Engineer: How does a nanobody grip a site made of exposed strand backbone and hydrophobic side chains, with charged residues nearby? The target is a WYL domain-containing protein from Desmospora.

Target sequence: MIDETLRQAIRQEVPVQMIYLDQKGCITQRWVRVQSISRADILVYCLHKRAYRRFKRERVLAAALEDWSFSRCGMTGSTGMIGVD

Starting nanobody: QVKLEESGGGSVQTGGSLRLTCAASGRTSSILTMGWFRQAPGKEREFVSGINKNLVTIGYADSVKGRFTISRDNAKNTVDLQMNSLKPEDTAIYYCAASHFFIRGGYELLYQYWGQGTQVTVSS

Analyst: Structures and outcomes here are all computed, not measured. Numbering runs sequentially along each chain, with no antibody scheme. At the start, F102 and R104 in the binder's CDR3 pair their backbones with target A63 and L61, while CDR2 meets target M1 and CDR1 rests against target W68. Each variant is built on, and compared with, the best design so far, which is the reference.

Engineer: Do V56→L and R104→W make this a weaker binder?

Analyst: Yes, it is predicted to be weaker. V56 in CDR2 only grazes target M1, but R104 lies against target I2 and L61 and hydrogen-bonds to the backbone of R57 and V60. Tryptophan probably cannot reproduce those bonds, though the variant has no reliable pose to inspect.

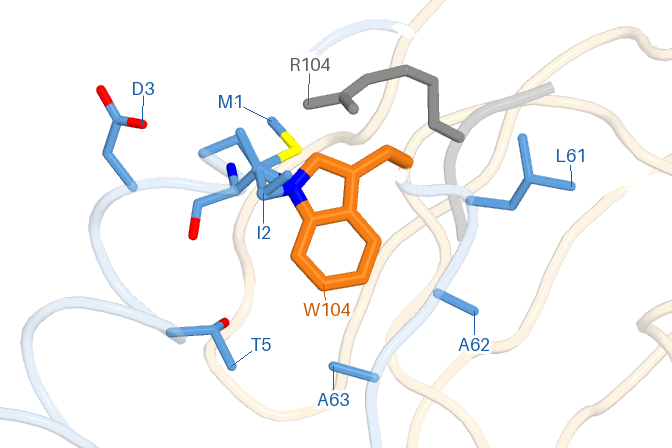
R104→W near target I2, L61 and A62, with the old side chain gray, the new one orange and target residues blue. Dashes in these pictures mark polar contacts in a single prediction; the text follows the consensus of the predictions, so the two can differ.

Engineer: Do F102→Y, R104→T, Y107→T and L109→P, all in CDR3, improve affinity?

Analyst: No, predicted affinity drops sharply, and the placement becomes uncertain. Threonine lacks both arginine's reach and the ring that Y107 lays against target I27 and L61, while proline may distort the loop. Any of the four substitutions could contribute.

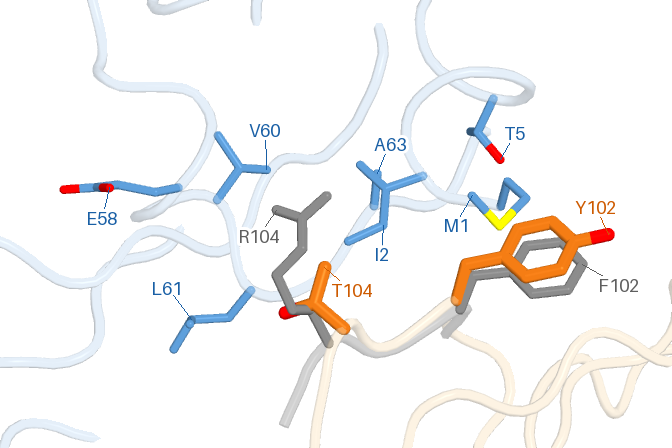
F102→Y and R104→T with target M1, I2, V60, L61 and A63.

Engineer: Is the variant with R104→A and L110→M going to bind worse?

Analyst: Yes, far worse in the prediction, with no dependable pose. Alanine removes the arginine's side-chain hydrogen bonds, and flexible methionine may fit less well where L110 meets target I19, L61 and F70.

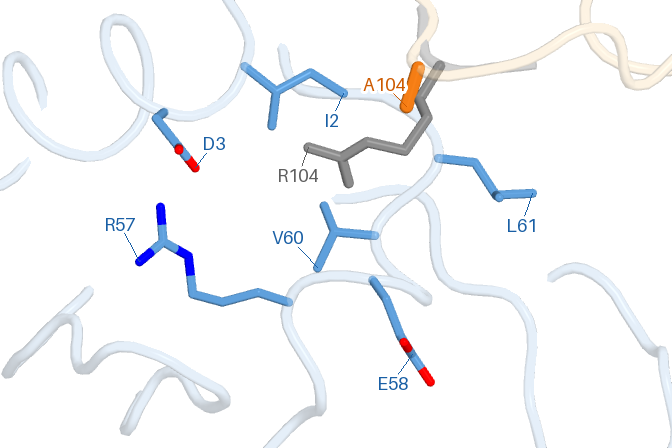
R104→A with target I2, R57, V60 and L61.

Engineer: Do N52→D and Y107→L weaken binding?

Analyst: They strengthen predicted binding, in fact, and both enter the reference. In CDR2, D52 settles against target M1, which asparagine only brushed. L107 makes less contact with target I27 and L61 than tyrosine did, so a ring there seems dispensable.

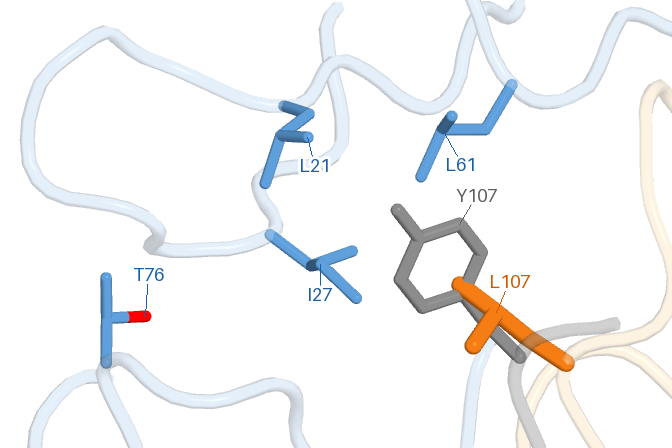
Y107→L with target L21, I27 and L61.

Engineer: Does affinity improve with H100→G and I103→L in CDR3?

Analyst: No, computed affinity drops. Histidine's packing against target W68 gives way to a backbone hydrogen bond, and binder R27 loses that tryptophan as binder Q112 gains it. L103 sits more firmly on target A62, but glycine's flexibility may outweigh such gains.

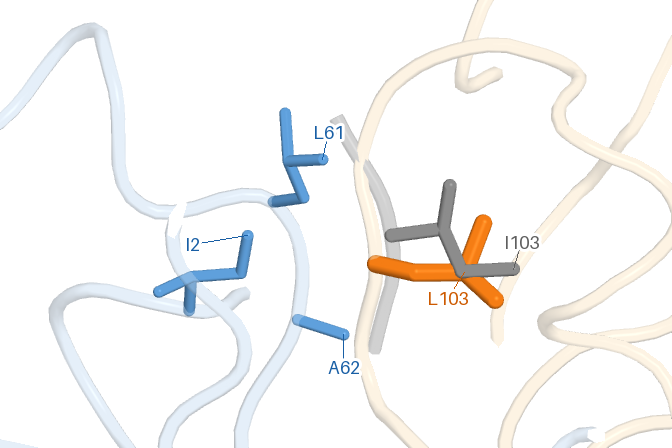
I103→L with target I2, L61 and A62.

Engineer: Will a variant carrying D52→L, N54→S, H100→K and F102→L bind worse?

Analyst: Yes, it is expected to bind much worse. D52, N54 and F102 all touch target M1 in the reference, and H100 touches target W68. Changing so much around M1 may be the trouble, but the new pose is too uncertain to tell.

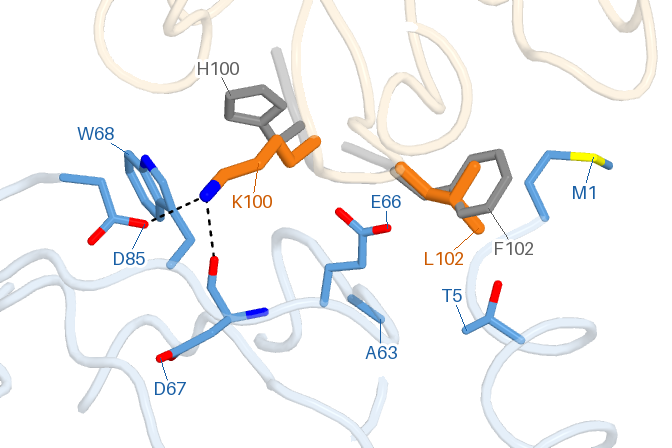
F102→L and H100→K with target M1, A63, E66 and W68.

Engineer: Do L107→N and L110→F give a weaker binder?

Analyst: Yes, a far weaker one by prediction. Asparagine puts a polar amide where leucine skims target I27 and L61, and phenylalanine may be too bulky for L110's place against target I19 and F70. Without a trustworthy pose, both reasons are inferences.

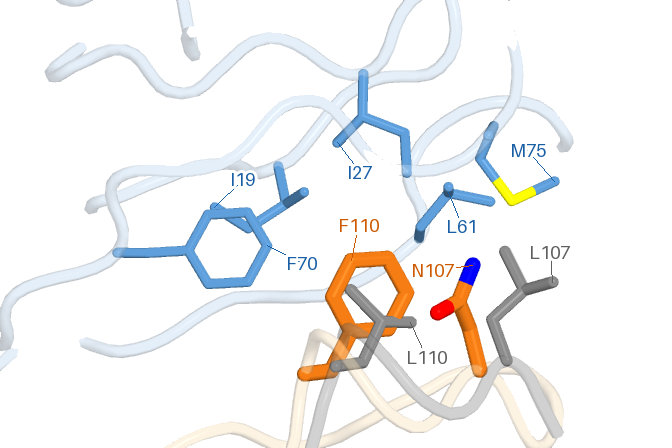
L110→F and L107→N with target I19, I27, L61 and F70.

Engineer: Is affinity any higher with D52→N, N54→D, F102→H and L107→V?

Analyst: No, modelled affinity falls. D54 and H102 each gain a hydrogen bond to the backbone of target M1, while N52 loosens its contact there. V107, like leucine, only skims the target. Perhaps the new bonds do not repay the cost of removing water from polar groups.

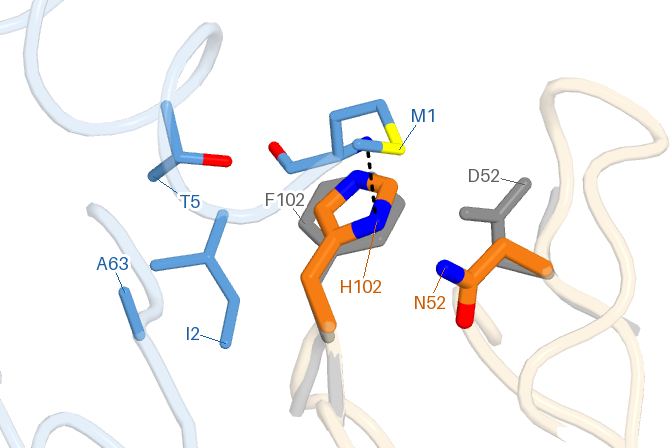
F102→H and D52→N with target M1, I2, T5 and A63.

Engineer: Is D52→N with F102→Y going to bind worse?

Analyst: Yes, the prediction is worse. Both positions still lie against target M1, and Y102 keeps the backbone pairing with target A63. The contacts do not explain this loss.

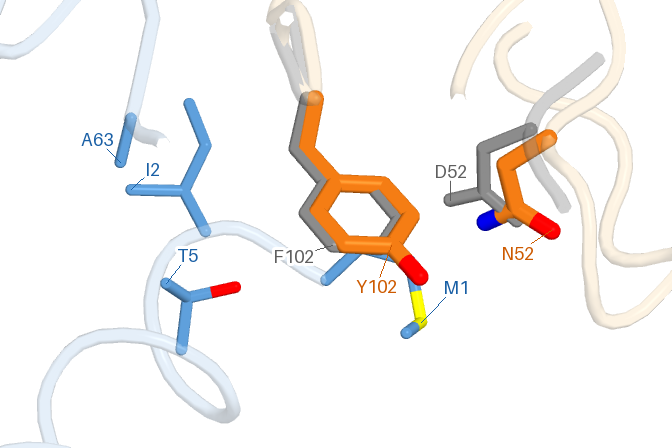
F102→Y and D52→N with target M1, I2, T5 and A63.

Engineer: Do L32→A, V56→F, H100→R and F102→T make the binder weaker?

Analyst: It is predicted to be stronger, and all four carry forward. R100 trades packing on target W68 for a hydrogen bond to Q17 and a salt bridge with E66. T102 keeps the backbone pairing, touches target M1 and I2, and hydrogen-bonds to T5, which a phenyl ring cannot do. F56 stays on target M1, and A32 in CDR1 gives up a faint contact with target A64. Elsewhere, binder D52 gains a bond to the M1 backbone, while binder R27 and S30 leave W68. The new polar pairings plausibly help, though none is isolated.

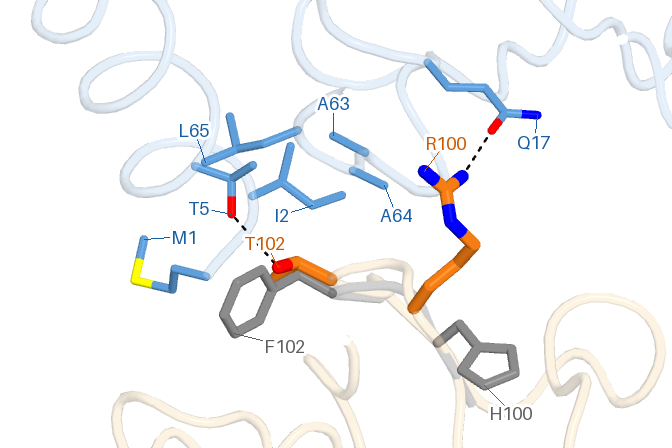
F102→T and H100→R with target M1, I2, T5, Q17 and A63.

Engineer: Do R27→Y and R100→L improve affinity?

Analyst: No, predicted affinity falls steeply. Position 27 in CDR1 has no stable contact either way. L100 rests on target W68 but cannot form arginine's bonds to target Q17 and E66, which is the likelier cause.

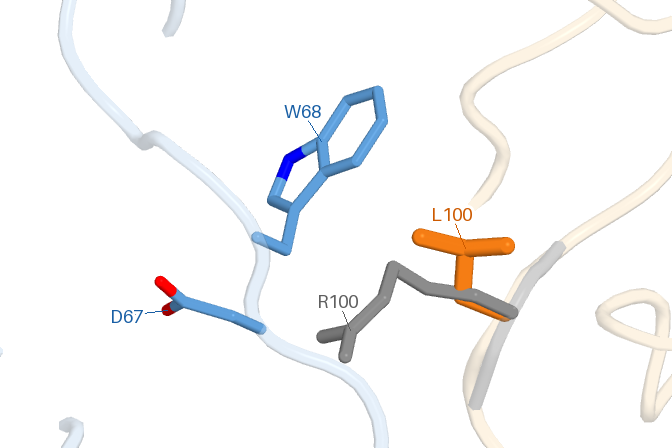
R100→L with target D67 and W68, the old binder laid onto the new pose.

Engineer: Will F56→Y, F101→L, I103→M and L109→W make it bind worse?

Analyst: Yes, much worse, as modelled. F101 spans target Q17, I19 and A62 through A64, whereas leucine reaches only the alanines. Binder T102 also loses its packing on target M1 and I2. Y56 retains target M1, M103 meets target A62, and W109 moves from target M81 to I27. Losing the ring at 101 is a reasonable suspect.

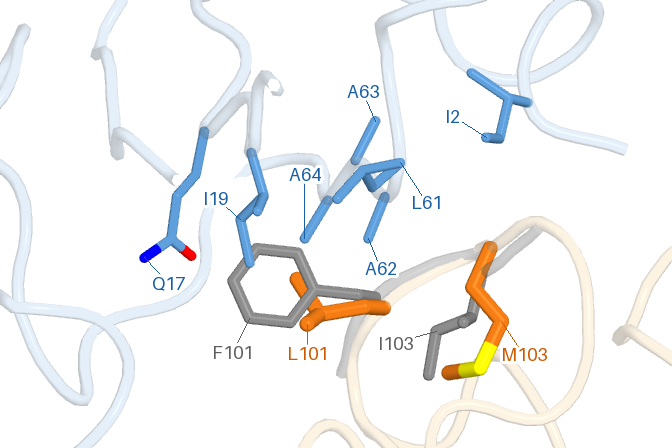
F101→L and I103→M with target Q17, I19, A62, A63 and A64.

Engineer: Does going back with D52→N and F56→V weaken binding?

Analyst: Yes, computed binding is weaker. N52 loses the hydrogen bond to the backbone of target M1. Valine still touches that methionine, though it has less surface to offer.

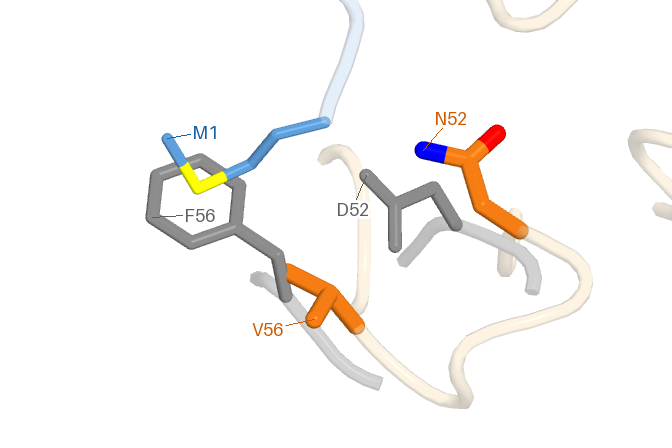
F56→V and D52→N with target M1.

Engineer: Does affinity rise with F56→L and R100→H?

Analyst: No, it is predicted to drop. L56 hardly reaches target M1, and H100 exchanges the bonds to target Q17 and E66 for packing on W68. The pose shifts, with binder S30 and F101 also meeting W68, apparently without making up the loss.

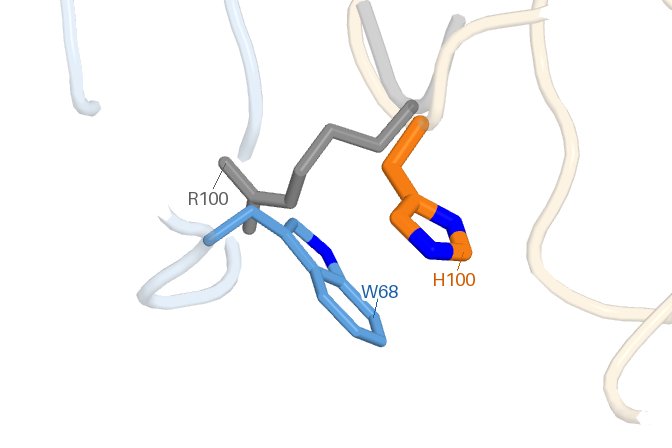
R100→H with target W68, the old binder laid onto the new pose.

Engineer: Is the variant with T102→A and R104→F going to bind worse?

Analyst: Yes, far worse by prediction, and no convincing pose emerges. Alanine lacks a hydroxyl for target T5, and phenylalanine's ring cannot hydrogen-bond to the target backbone as arginine does. Hydrophobic side chains alone seem insufficient for this pair.

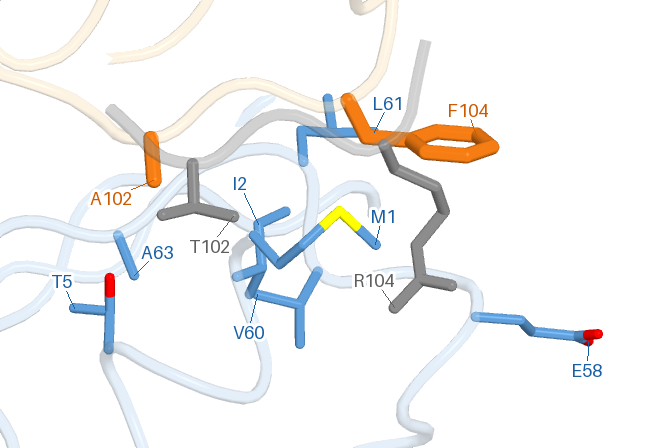
T102→A and R104→F with target I2, T5, V60, L61 and A63.

Engineer: Do F56→V and T102→F make a weaker binder?

Analyst: Yes, weaker in the prediction. V56 still touches target M1. F102 keeps the backbone pairing and lies against target M1, I2 and T5, but the hydrogen bond to T5 is gone. That loss, the smaller residue at 56, or both may be responsible.

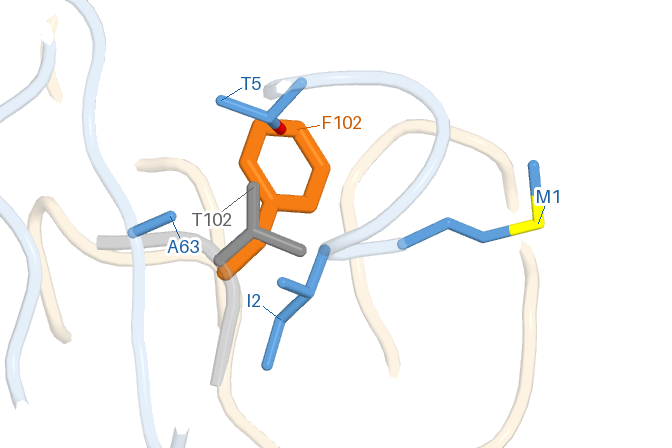
T102→F with target M1, I2, T5 and A63.

Engineer: Do F56→R and R100→H improve affinity?

Analyst: No, expected affinity drops. R56 swaps packing on target M1 for a salt bridge with target E4, while H100 leaves target Q17 and E66 for W68. One salt bridge does not appear to make up for both sets of lost contacts.

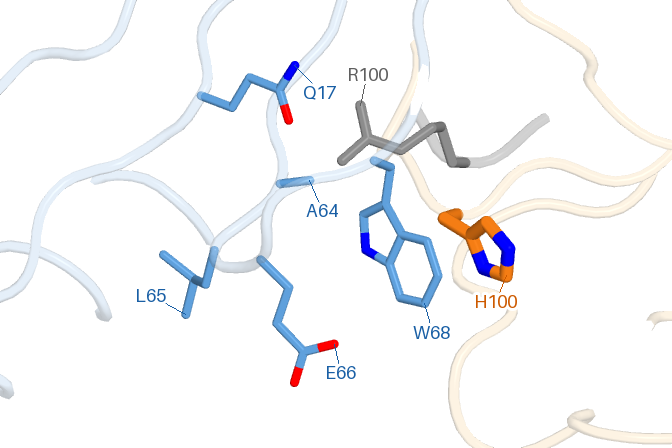
R100→H with target Q17, A64, E66 and W68.

Engineer: Will N54→Q with L109→F bind worse?

Analyst: No, it is predicted to bind better and becomes the reference. The longer Q54 rests against target E4, which asparagine only grazed. F109 leaves target M81 for I27, a suitable hydrophobic partner for its ring. Binder R100 and L107 also gain packing on target A64 and L61, respectively. Either substitution could account for the benefit.

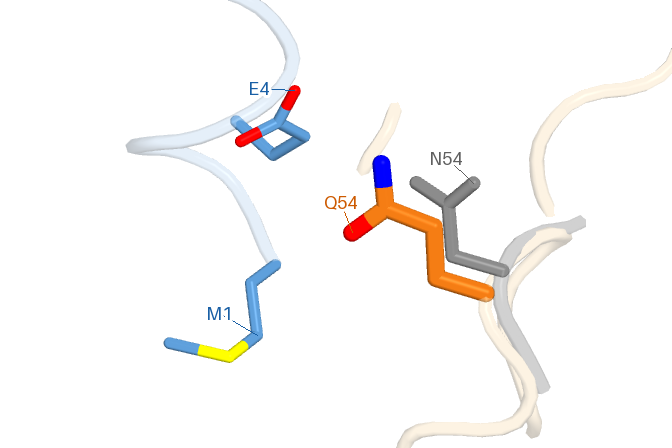
N54→Q with target M1 and E4.

Engineer: Do D52→N and L55→G weaken the binder?

Analyst: Yes, predicted binding weakens. N52 again loses the bond to the backbone of target M1. Position 55 in CDR2 has no lasting contact before or after, which points toward 52, although glycine could also loosen the loop.

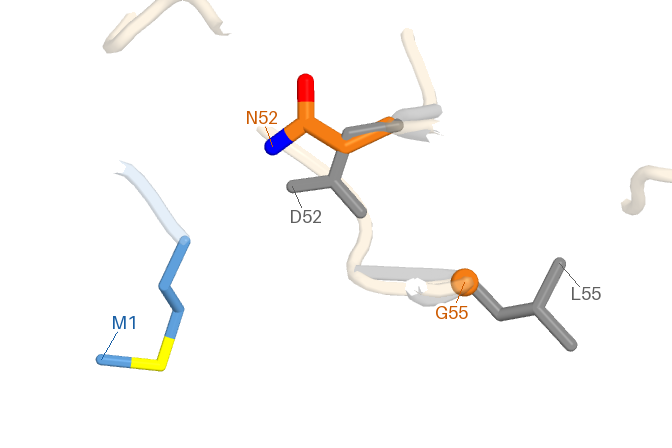
D52→N and L55→G with target M1.

Engineer: Which design is best overall?

Analyst: The one carrying L32→A, N52→D, N54→Q, V56→F, H100→R, F102→T, Y107→L and L109→F. It is predicted to bind far better than the start, with a confidently modelled interface.

Final sequence: QVKLEESGGGSVQTGGSLRLTCAASGRTSSIATMGWFRQAPGKEREFVSGIDKQLFTIGYADSVKGRFTISRDNAKNTVDLQMNSLKPEDTAIYYCAASRFTIRGGLEFLYQYWGQGTQVTVSS

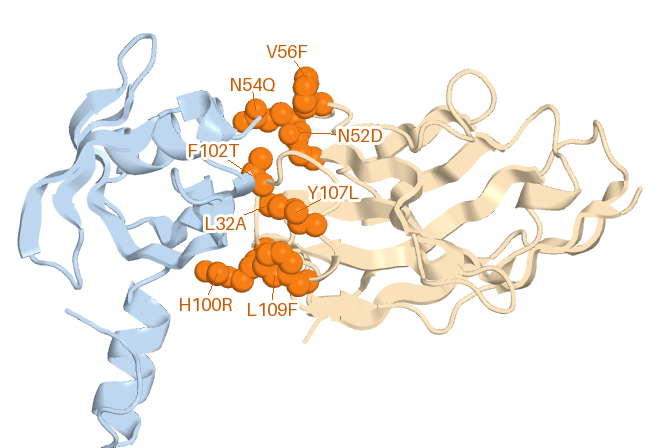
The final complex, with the target pale blue, the binder pale orange and side chains that differ from the start as orange spheres.

Engineer: What does this target want from a binder?

Analyst: The predictions favor a CDR3 that pairs its backbone with target L61 and A63 and surrounds that pairing with matched side chains. That means arginine at 100 for target Q17 and E66, an aromatic ring at 101 across target I19 and the alanines, a small hydroxyl-bearing residue at 102 for target T5, and arginine at 104 for the backbone of target V60. Hydrophobic L107, F109 and L110 cover target L61, I27 and I19. In CDR2, they favor aspartate at 52 and phenylalanine at 56 around target M1, with glutamine at 54 against target E4.

They disfavor replacing either arginine, shrinking F101, returning 52 to asparagine, or pursuing target W68 at the expense of the polar bonds at 100. Every variant combines substitutions, so each preference at a single position remains an inference.